The target is an AraC family ligand binding domain-containing protein from Edwardsiella tarda, and the binder is a 92-residue minibinder.

Target sequence: MEHPLIAPHIAASRYGAIVIARTIEPTGRLAQKHSHSRGQLVCTFNGVMIIQLAEGAWLLLPRYLLWLPPHHPHCLQSPAQPATGIALYIRPRACIRLPRQPCILPLSSLLQVALQRALT
Starting binder sequence, the first parent: MSEEEIDRLLDEMERKYVVNPRAKPAFASLIYAGAVALAHLGYSESKGKEIAELLAEAMRENGLKVENVEELAEDLRKLYEAMKENDWFYEK

Here is the predicted structure of the unmutated complex.
């Protein structure tokens, strides 16, 4: 059941409570859902991401932030062309203040640009 | 200096900015995003104010109450410093 979609060093990481990483989600990938102990905040800069959850498929558009709680099974993919974005991987203790269920939150375009610049 | 200080700061900020309970799911998500952005851009007083302005806009879109952006900038500075002191951010 477990198939990590993030870089191995982040998935096994003992680094800080919040780790930011650039993501690239390939198109057409048929992958098993996976889970991990860190919660995950995701946004896309370009393109659309499909989030496959037990509850169904969700769409993540630019200017929105996806929250995935610790251990929540998921699979991210892009429907037409590779989607690029970022993810914050958050240690379980820091996730106590975050929702217990997945959700999508509006994210202003300006804050999205600031996060993108933080990675350069 | 400790994880307890971070919890105290977040509790204070939550009481201040989360007036409508329906907005609570967005609070920590946005605050963490702002703090990590500062950590990777490099903190300065001007960057802190810039991120606080952007953060306030996002918070208001999610129903959080931000009437004083300078206060948010100061709250964010204190939180960032406590997080940095406790190695919250991934080192490159």
């Amino acid at each position: 059941m477990e198939h990590p979609l993030i870089a191995p060093h982040i998935a096994a990481s003992r680094y800080g409570a919040i780790v930011i990483a650039r993501t690239i989600e390939p198109t057409g990938r048929l992958a098993q859902k996976h889970s991990h102990s860190r919660g995950q905040l995701v946004c896309t800069f370009n393109g659309v991401m499909i989030i496959q959850l037990a509850e169904g498929a969700w769409l993540l558009l630019p200017r929105y932030l996806l929250w995935l709680p610790p251990h929540h099974p998921h699979c991210l993919q892009s429907p037409a062309q590779p989607a690029t974005g970022i993810a914050l991987y958050i240690r379980p203790r820091a996730c106590i203040r975050l929702p217990r269920q997945p959700c999508i939150l509006p994210l202003s375009s300006l804050l999205q640009v600031a996060l993108q610049r933080a990675l350069t | 200096m400790s994880e307890e200080e971070i919890d105290r700061l977040l509790d204070e900020m939550e009481r201040k900015y989360v007036v409508n309970p329906r907005a609570k799911p967005a609070f920590a998500s946005l605050i963490y995003a702002g703090a990590v952005a500062l950590a990777h851009l490099g903190y300065s007083e001007s960057k802190g104010k810039e991120i606080a302005e952007l953060l306030a806009e996002a918070m208001r879109e999610n129903g959080l109450k931000v009437e004083n952006v300078e206060e948010l900038a100061e709250d964010l500075r204190k939180l960032y410093e406590a997080m940095k002191e406790n190695d919250w951010f991934y080192e490159k």

Every structure and every outcome below is computed, and no laboratory binding measurement stands behind any of it.

The first trial makes two swaps, E14D in helix 1 and N62H in helix 3. Per the model, binding relative to the parent moves sharply downward, so the parent stays as it is. In the parent, E14 forms a salt bridge with target R97, while the N62 side chain hydrogen-bonds to the backbone of target P106 and rests against that proline. Both replacements keep these contacts: D14 still pairs with R97, and H62 still bonds to and touches P106. The contacts therefore don't explain the size of the drop, and the pair can't be split into separate effects.

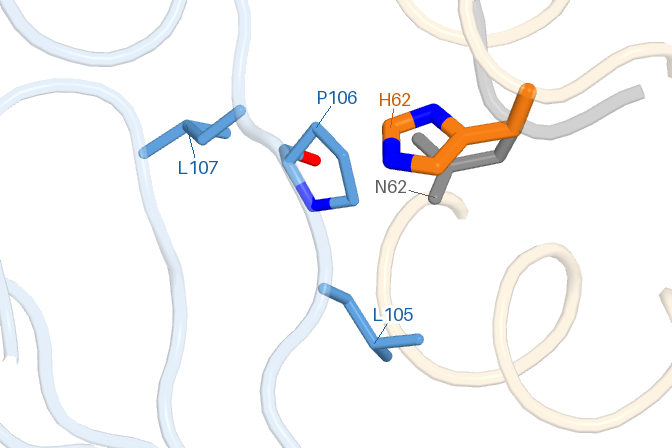
Close-up of N62H beside target residues L105, P106 and L107, with the old side chain gray, the new one orange and the target blue. Here and below, any dashes link polar atoms that lie close in one sampled model; the text counts only contacts that most of the models share.

The next trial swaps two neighbors near the end of the chain, Y90M and E91K. In this variant, predicted recognition of the target is better than in the parent, and both swaps carry forward. Y90 leans on target Y15 and pairs through its backbone with I18. M90 gives up the Y15 contact, touches V19, and pairs through its backbone with both I18 and I20. E91 has no steady partner, whereas the K91 side chain lies along I20 and L119 and hydrogen-bonds to the backbone of A118. A likely reason is that lysine offers both a long carbon chain and a polar tip, though the trial can't divide the gain between the two swaps.

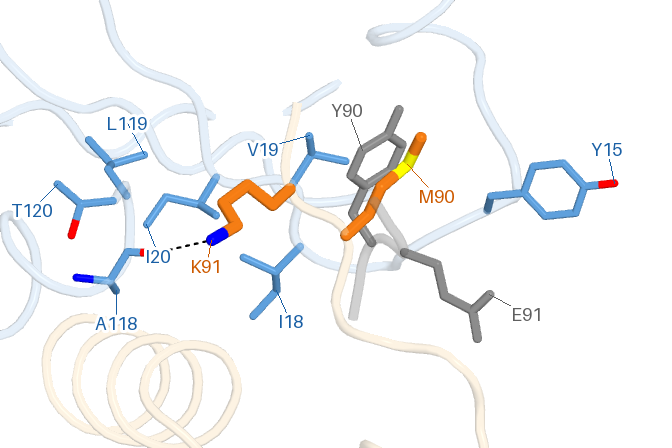
Close-up of Y90M and E91K beside target residues Y15, I18, V19, I20, A118, L119 and T120.

The third trial makes one swap, P25A, in helix 2. Entry note: the P25A variant is predicted to bind the target less tightly than the parent, which is kept. P25 only grazes target P99 and L105, and A25 actually settles more firmly against P99. The contacts don't account for the loss. Proline is stiffer than alanine, so a change in the binder's own backbone is possible, but that is a guess.

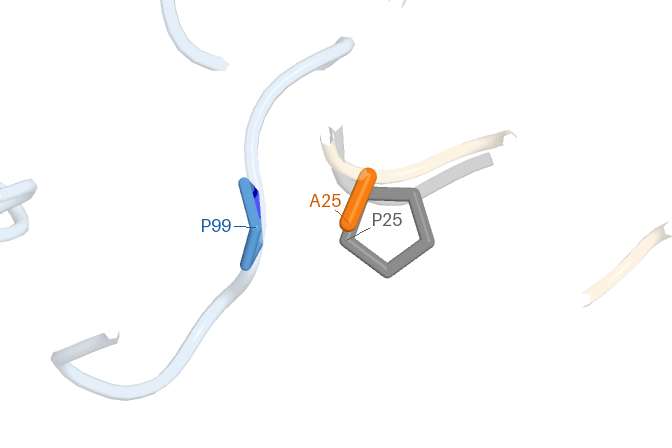
Close-up of P25A beside target residue P99.

Now helix 1 takes two swaps, E3N and D7L. Per the model, binding relative to the parent moves far downward, and neither swap is kept. In the parent, E3 forms a salt bridge with target R91, and D7 forms one with R97 while its backbone also hydrogen-bonds to R97. The model can't place either new side chain with confidence, so no new contacts can be read. The plausible inference is electrostatic: two negative charges vanish from a surface rich in arginine.

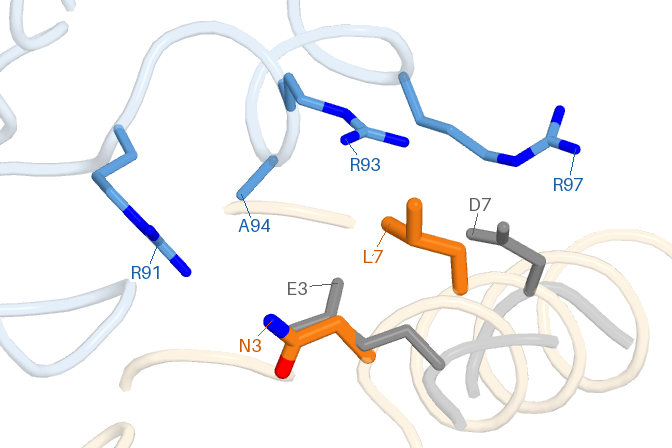
Close-up of E3N and D7L beside target residues R91, R93, A94 and R97.

The next trial is a single swap in the middle of helix 2, A33V. In this variant, recognition of the target is predicted to be better, and V33 joins the parent. A33 makes only light contact with target L88 and L115. V33 sits firmly against L111 and L115. The simplest inference is size: valine's larger nonpolar side chain covers more of this leucine-lined surface than alanine's single methyl group.

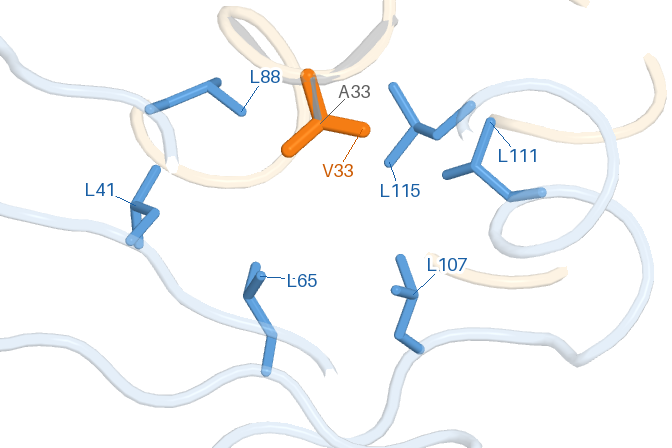
Close-up of A33V beside target residues L41, L65, L88, L107, L111 and L115.

One position earlier in helix 2, the trial is Y32D. Entry note: the Y32D variant is predicted to bind the target far less tightly than the parent, which stands. Y32 touches target I18, I90, A94 and L98, and its side chain hydrogen-bonds to the backbone of A94. D32 keeps only I18. A few contacts shift elsewhere, including a lost one between binder E61 and target P106. The likely cause is that a small charged group replaces a broad aromatic ring among nonpolar neighbors.

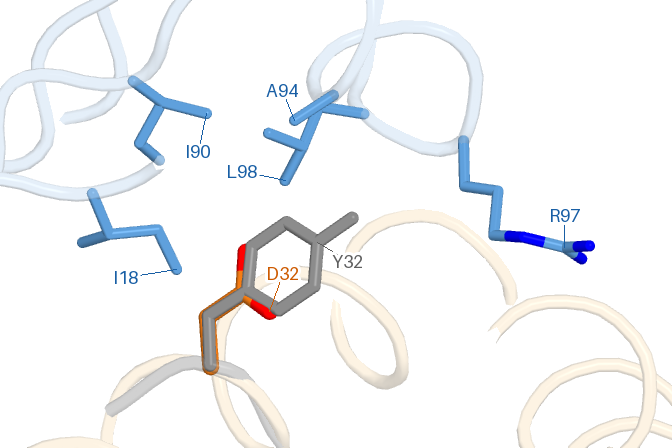
Close-up of Y32D beside target residues I18, I90, A94, R97 and L98.

The seventh trial pairs L10I in helix 1 with L54F in helix 3. Per the model, binding relative to the parent moves neither up nor down, and the parent is unchanged. L10 rests against target R97, and I10 does the same. L54 touches L110 and L111, and F54 adds A114. Both swaps keep a nonpolar side chain in place, which fits a flat result, although two small opposing effects could also cancel.

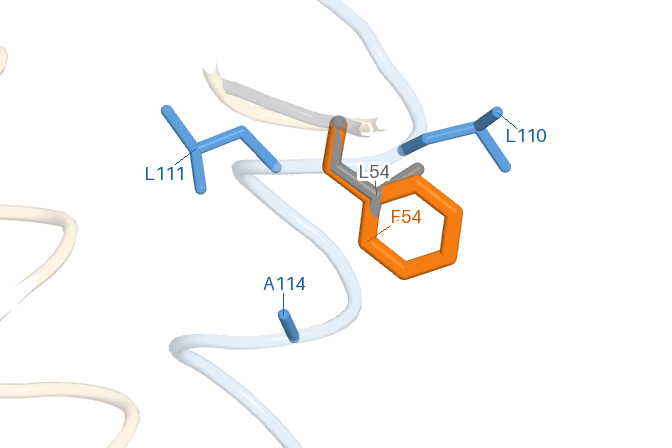
Close-up of L54F beside target residues L110, L111 and A114.

Positions 14 and 62 return with different side chains, E14K and N62Q. In this variant, predicted recognition of the target is much poorer, and the parent remains. K14 has no steady partner, so the salt bridge from E14 to target R97 is gone. Q62 still touches P106 but loses the side-chain hydrogen bond to its backbone. Putting a positive charge near an arginine is probably unhelpful, but the trial can't say how much of the loss belongs to each swap.

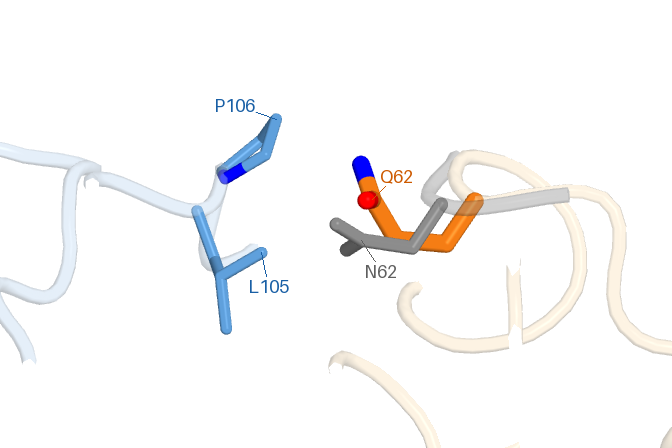
Close-up of N62Q beside target residues L105 and P106.

The next trial is V36F, a single swap in helix 2. Entry note: the V36F variant is predicted to bind the target less tightly than the parent, which is kept. V36 fits against target I18, I20 and L88. F36 keeps L88 but trades the two isoleucines for V19 and L119. Around it, S29 loses L41, Y32 loses I18 and H40 loses I20, while E3 and W88 gain contacts. The inference is that phenylalanine is too bulky here and disturbs its neighbors.

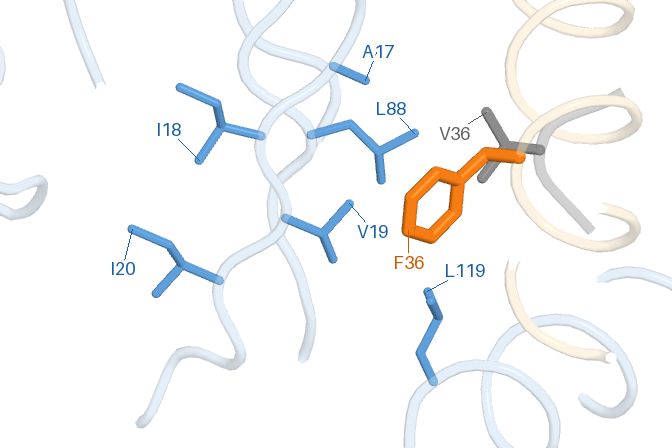
Close-up of V36F beside target residues A17, I18, V19, I20, L88 and L119.

Two helices change in the next trial, with L10Q in helix 1 and A58H in helix 3. Per the model, binding relative to the parent moves downward, and neither swap is kept. Q10 still touches target R97 and adds a hydrogen bond to it. A58 only skims S108 and L111, while H58 reaches P106, L107 and S108 and bonds to the S108 backbone. Both sites gain contacts, so these don't explain the loss, though binder A26 and A28 do lose their touches on L105 and L98.

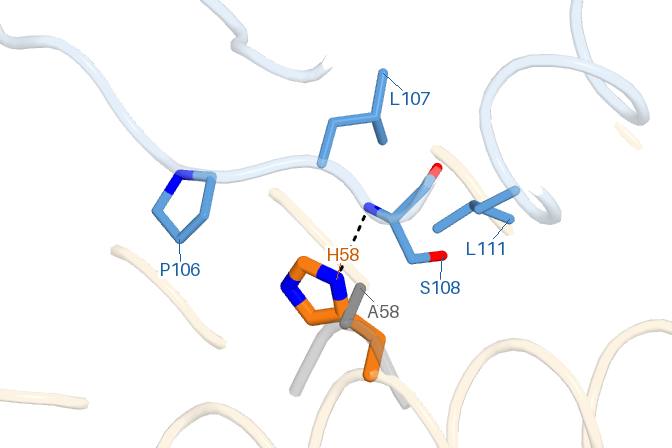
Close-up of A58H beside target residues P106, L107, S108 and L111.

Helix 2 takes both swaps next, L30A and L41E. In this variant, recognition of the target is predicted to be much poorer, so the parent stands. L30 lightly touches target L65, P106 and L107, and A30 reaches nothing steadily. L41 covers R117 and A118, while E41 keeps R117, forms a salt bridge with it, and loses A118. The new charge pair evidently doesn't make up for the trial's losses, perhaps because nonpolar surface is given up at both sites.

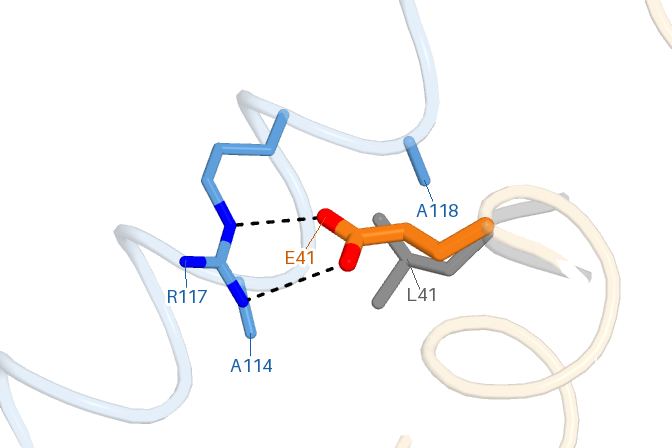
Close-up of L41E beside target residues A114, R117 and A118.

Helix 3 now receives E50Q and A58P. Entry note: this double variant is predicted to bind the target less tightly than the parent, which is retained. E50 sits only loosely by target R117, and Q50 has no steady contact. P58 rests on L107, where A58 merely brushed S108 and L111. Proline tends to disrupt helices, which makes it a reasonable suspect, but the paired E50Q prevents a firm assignment.

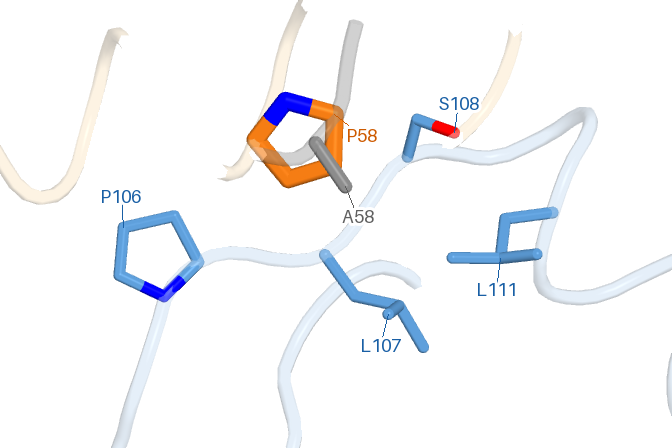
Close-up of A58P beside target residues P106, L107, S108 and L111.

The next trial is a single swap in helix 3, E57Q. Per the model, binding relative to the parent holds about level, and the parent is left alone. E57 touches target S108, and Q57 does too. Glutamine has nearly the same size and shape as glutamate, so the flat result suggests that the negative charge matters little here.

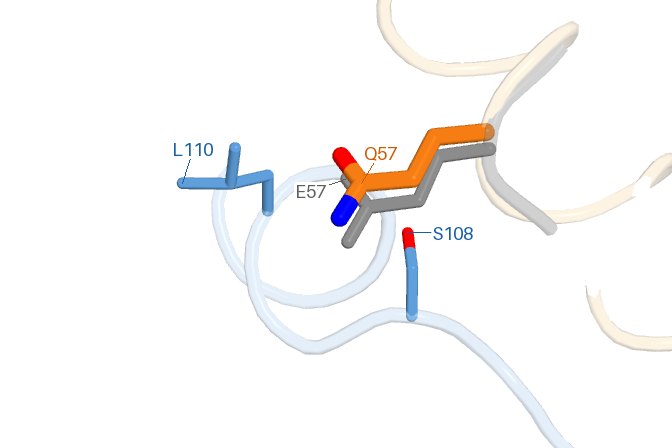
Close-up of E57Q beside target residues S108 and L110.

Position 58 is then tested on its own with A58S. In this variant, predicted recognition of the target is intact, about equal to the parent, which doesn't change. S58 hydrogen-bonds to target S108, both to its side chain and to its backbone, where A58 had only a faint touch. The extra bonds bring no predicted gain. One plausible reason is that polar groups must give up water to form them.

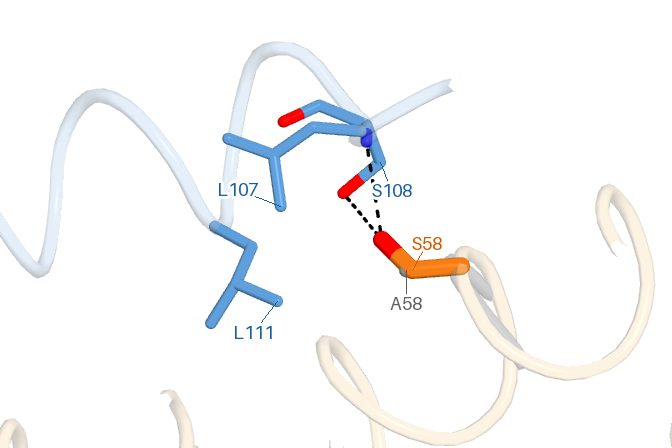
Close-up of A58S beside target residues L107, S108 and L111.

The next trial joins L55M in helix 3 with D87L in the loop before the final strand. Entry note: this variant is predicted to bind the target far less tightly than the parent, which is kept. L55 lightly touches target L111, and D87 lightly touches G16 and A17. Neither new side chain is placed reliably, so the contacts can't explain the fall or divide it between the swaps.

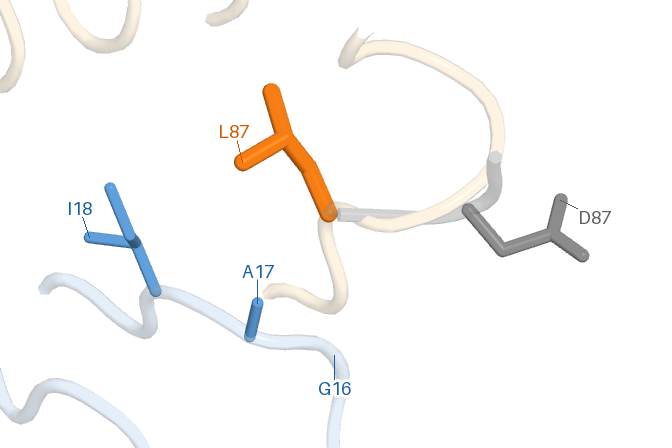
Close-up of D87L beside target residues G16, A17 and I18, with the variant laid onto the earlier design's pose.

L54F now comes back, this time with K92W at the last residue of the chain. Per the model, binding relative to the parent moves upward, and both swaps carry forward. F54 touches target L110, L111 and A114, and its backbone hydrogen-bonds to S108. K92 only brushes R14 and Y15, whereas W92 covers I6, H9, I10, V19 and A21 and pairs through its backbone with I20. A large aromatic ring suits such a nonpolar patch. Since L54F with L10I was flat, K92W is the likelier main source of the gain, though no trial isolates it.

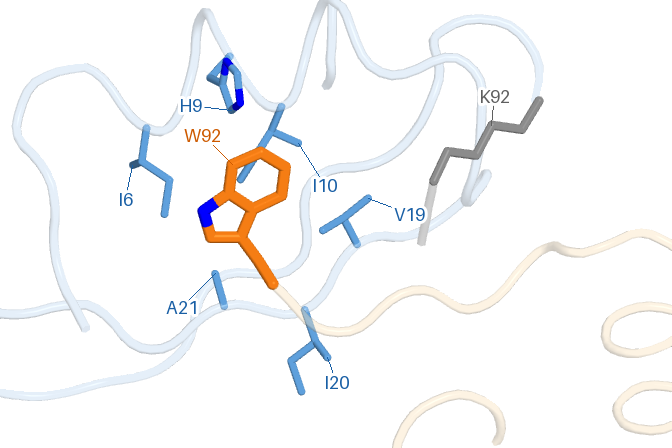
Close-up of K92W beside target residues I6, H9, I10, V19, I20 and A21, with the old binder laid onto the new pose.

The new tryptophan is tested at once, in a trial that makes L10R and W92H together. In this variant, recognition of the target is predicted to be much poorer, and the parent stands. R10 places a positive charge near target R97, and D7 loses both its salt bridge and its backbone bond to that arginine. H92 keeps the backbone pairing with I20 but touches only I10 with its side chain. Charge repulsion and lost aromatic cover are both plausible causes, and the trial can't separate them.

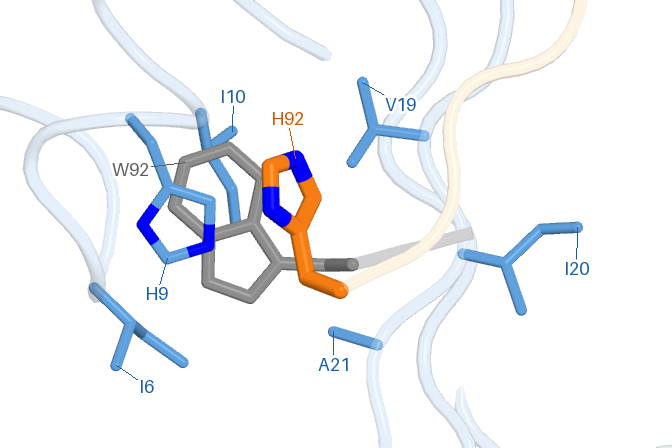
Close-up of W92H beside target residues I6, H9, I10, V19, I20 and A21.

Helix 1 is visited again with a single swap, D7Y. Entry note: the D7Y variant is predicted to bind the target about as tightly as the parent, which is unchanged. D7 has salt bridges with target R93 and R97 and a backbone bond to R97. Y7 loses these and lies against A94 and R97 instead, while E14 loses its own salt bridge with R97. An aromatic ring can sit favorably against arginine, which may offset the lost charge pairs.

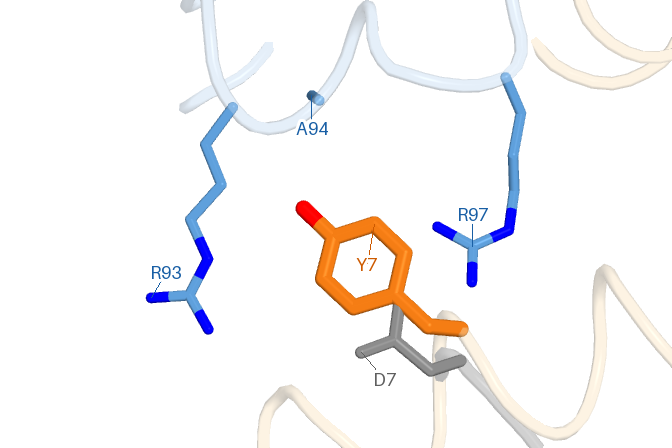
Close-up of D7Y beside target residues R93, A94 and R97.

The last trial combines E61A in helix 3 with K91I in the final strand. Per the model, binding relative to the parent moves downward, and neither swap is kept. E61 rests on target P106, which A61 only grazes. K91 touches I20 and L119 and bonds to the backbone of A118, while I91 keeps I20, adds R22, and loses the bond. W92 also lets go of A21. Losing lysine's polar tip may contribute, but so may the change at 61.

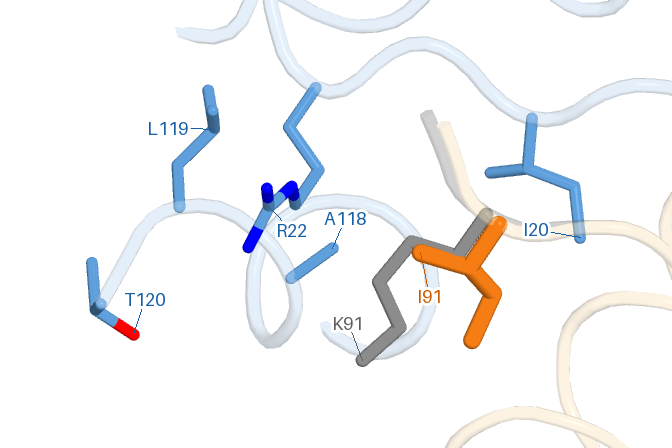
Close-up of K91I beside target residues I20, R22, A118, L119 and T120.

The best design overall is therefore the parent left by the K92W trial. It carries Y90M, E91K, A33V, L54F and K92W, and its predicted binding is far better than the starting design's.

Final binder sequence: MSEEEIDRLLDEMERKYVVNPRAKPAFASLIYVGAVALAHLGYSESKGKEIAEFLAEAMRENGLKVENVEELAEDLRKLYEAMKENDWFMKW

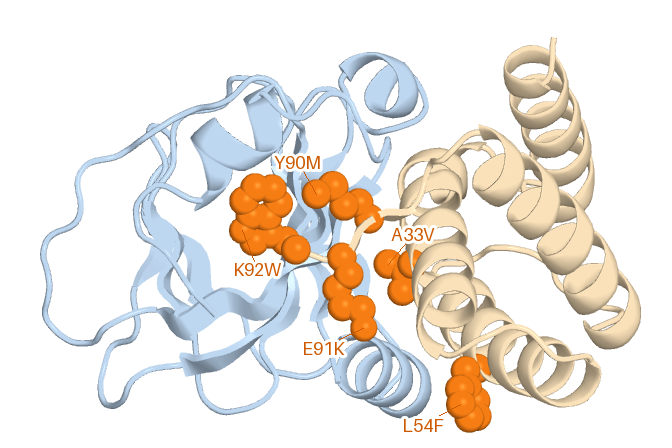
The whole final complex, with the target in pale blue, the binder in pale orange, and the side chains that differ from the start as orange spheres.

What does this target want from a binder? The predictions favor a nonpolar center on helix 2. Position 32 wants a tyrosine, which covers I18, I90, A94 and L98 and also bonds to the A94 backbone; aspartate fares far worse. Position 33 gains from valine over alanine, yet position 36 does better with valine than with phenylalanine, so added bulk helps only where there is room. Leucine at 41 looks worth keeping, although its replacement was tried only alongside L30A. P25 is also best kept, for reasons the contacts don't show.

Helix 1 faces R91, R93 and R97, and the predictions favor acidic side chains there, at 3, 7, 11 and 14. This isn't absolute, since tyrosine at 7 does about as well alone. Position 10 tolerates isoleucine in place of leucine, while glutamine and arginine appear only in losing pairs. Adding positive charge on this face is best avoided.

On helix 3, which meets the stretch from P106 to A114, phenylalanine at 54 is accepted, and 58 is best left small, as alanine or serine. Glutamate and glutamine are equivalent at 57. Asparagine at 62 seems worth keeping, though both of its replacements came paired with changes at 14.

The end of the chain lies along the target strand from I18 to A21. There the predictions favor methionine at 90, lysine at 91 and, above all, a large aromatic side chain at 92 to cover I6, H9, I10 and V19. The general caution is that more contacts don't always mean better predicted binding: new hydrogen bonds at 58 and a new salt bridge at 41 came with no gain.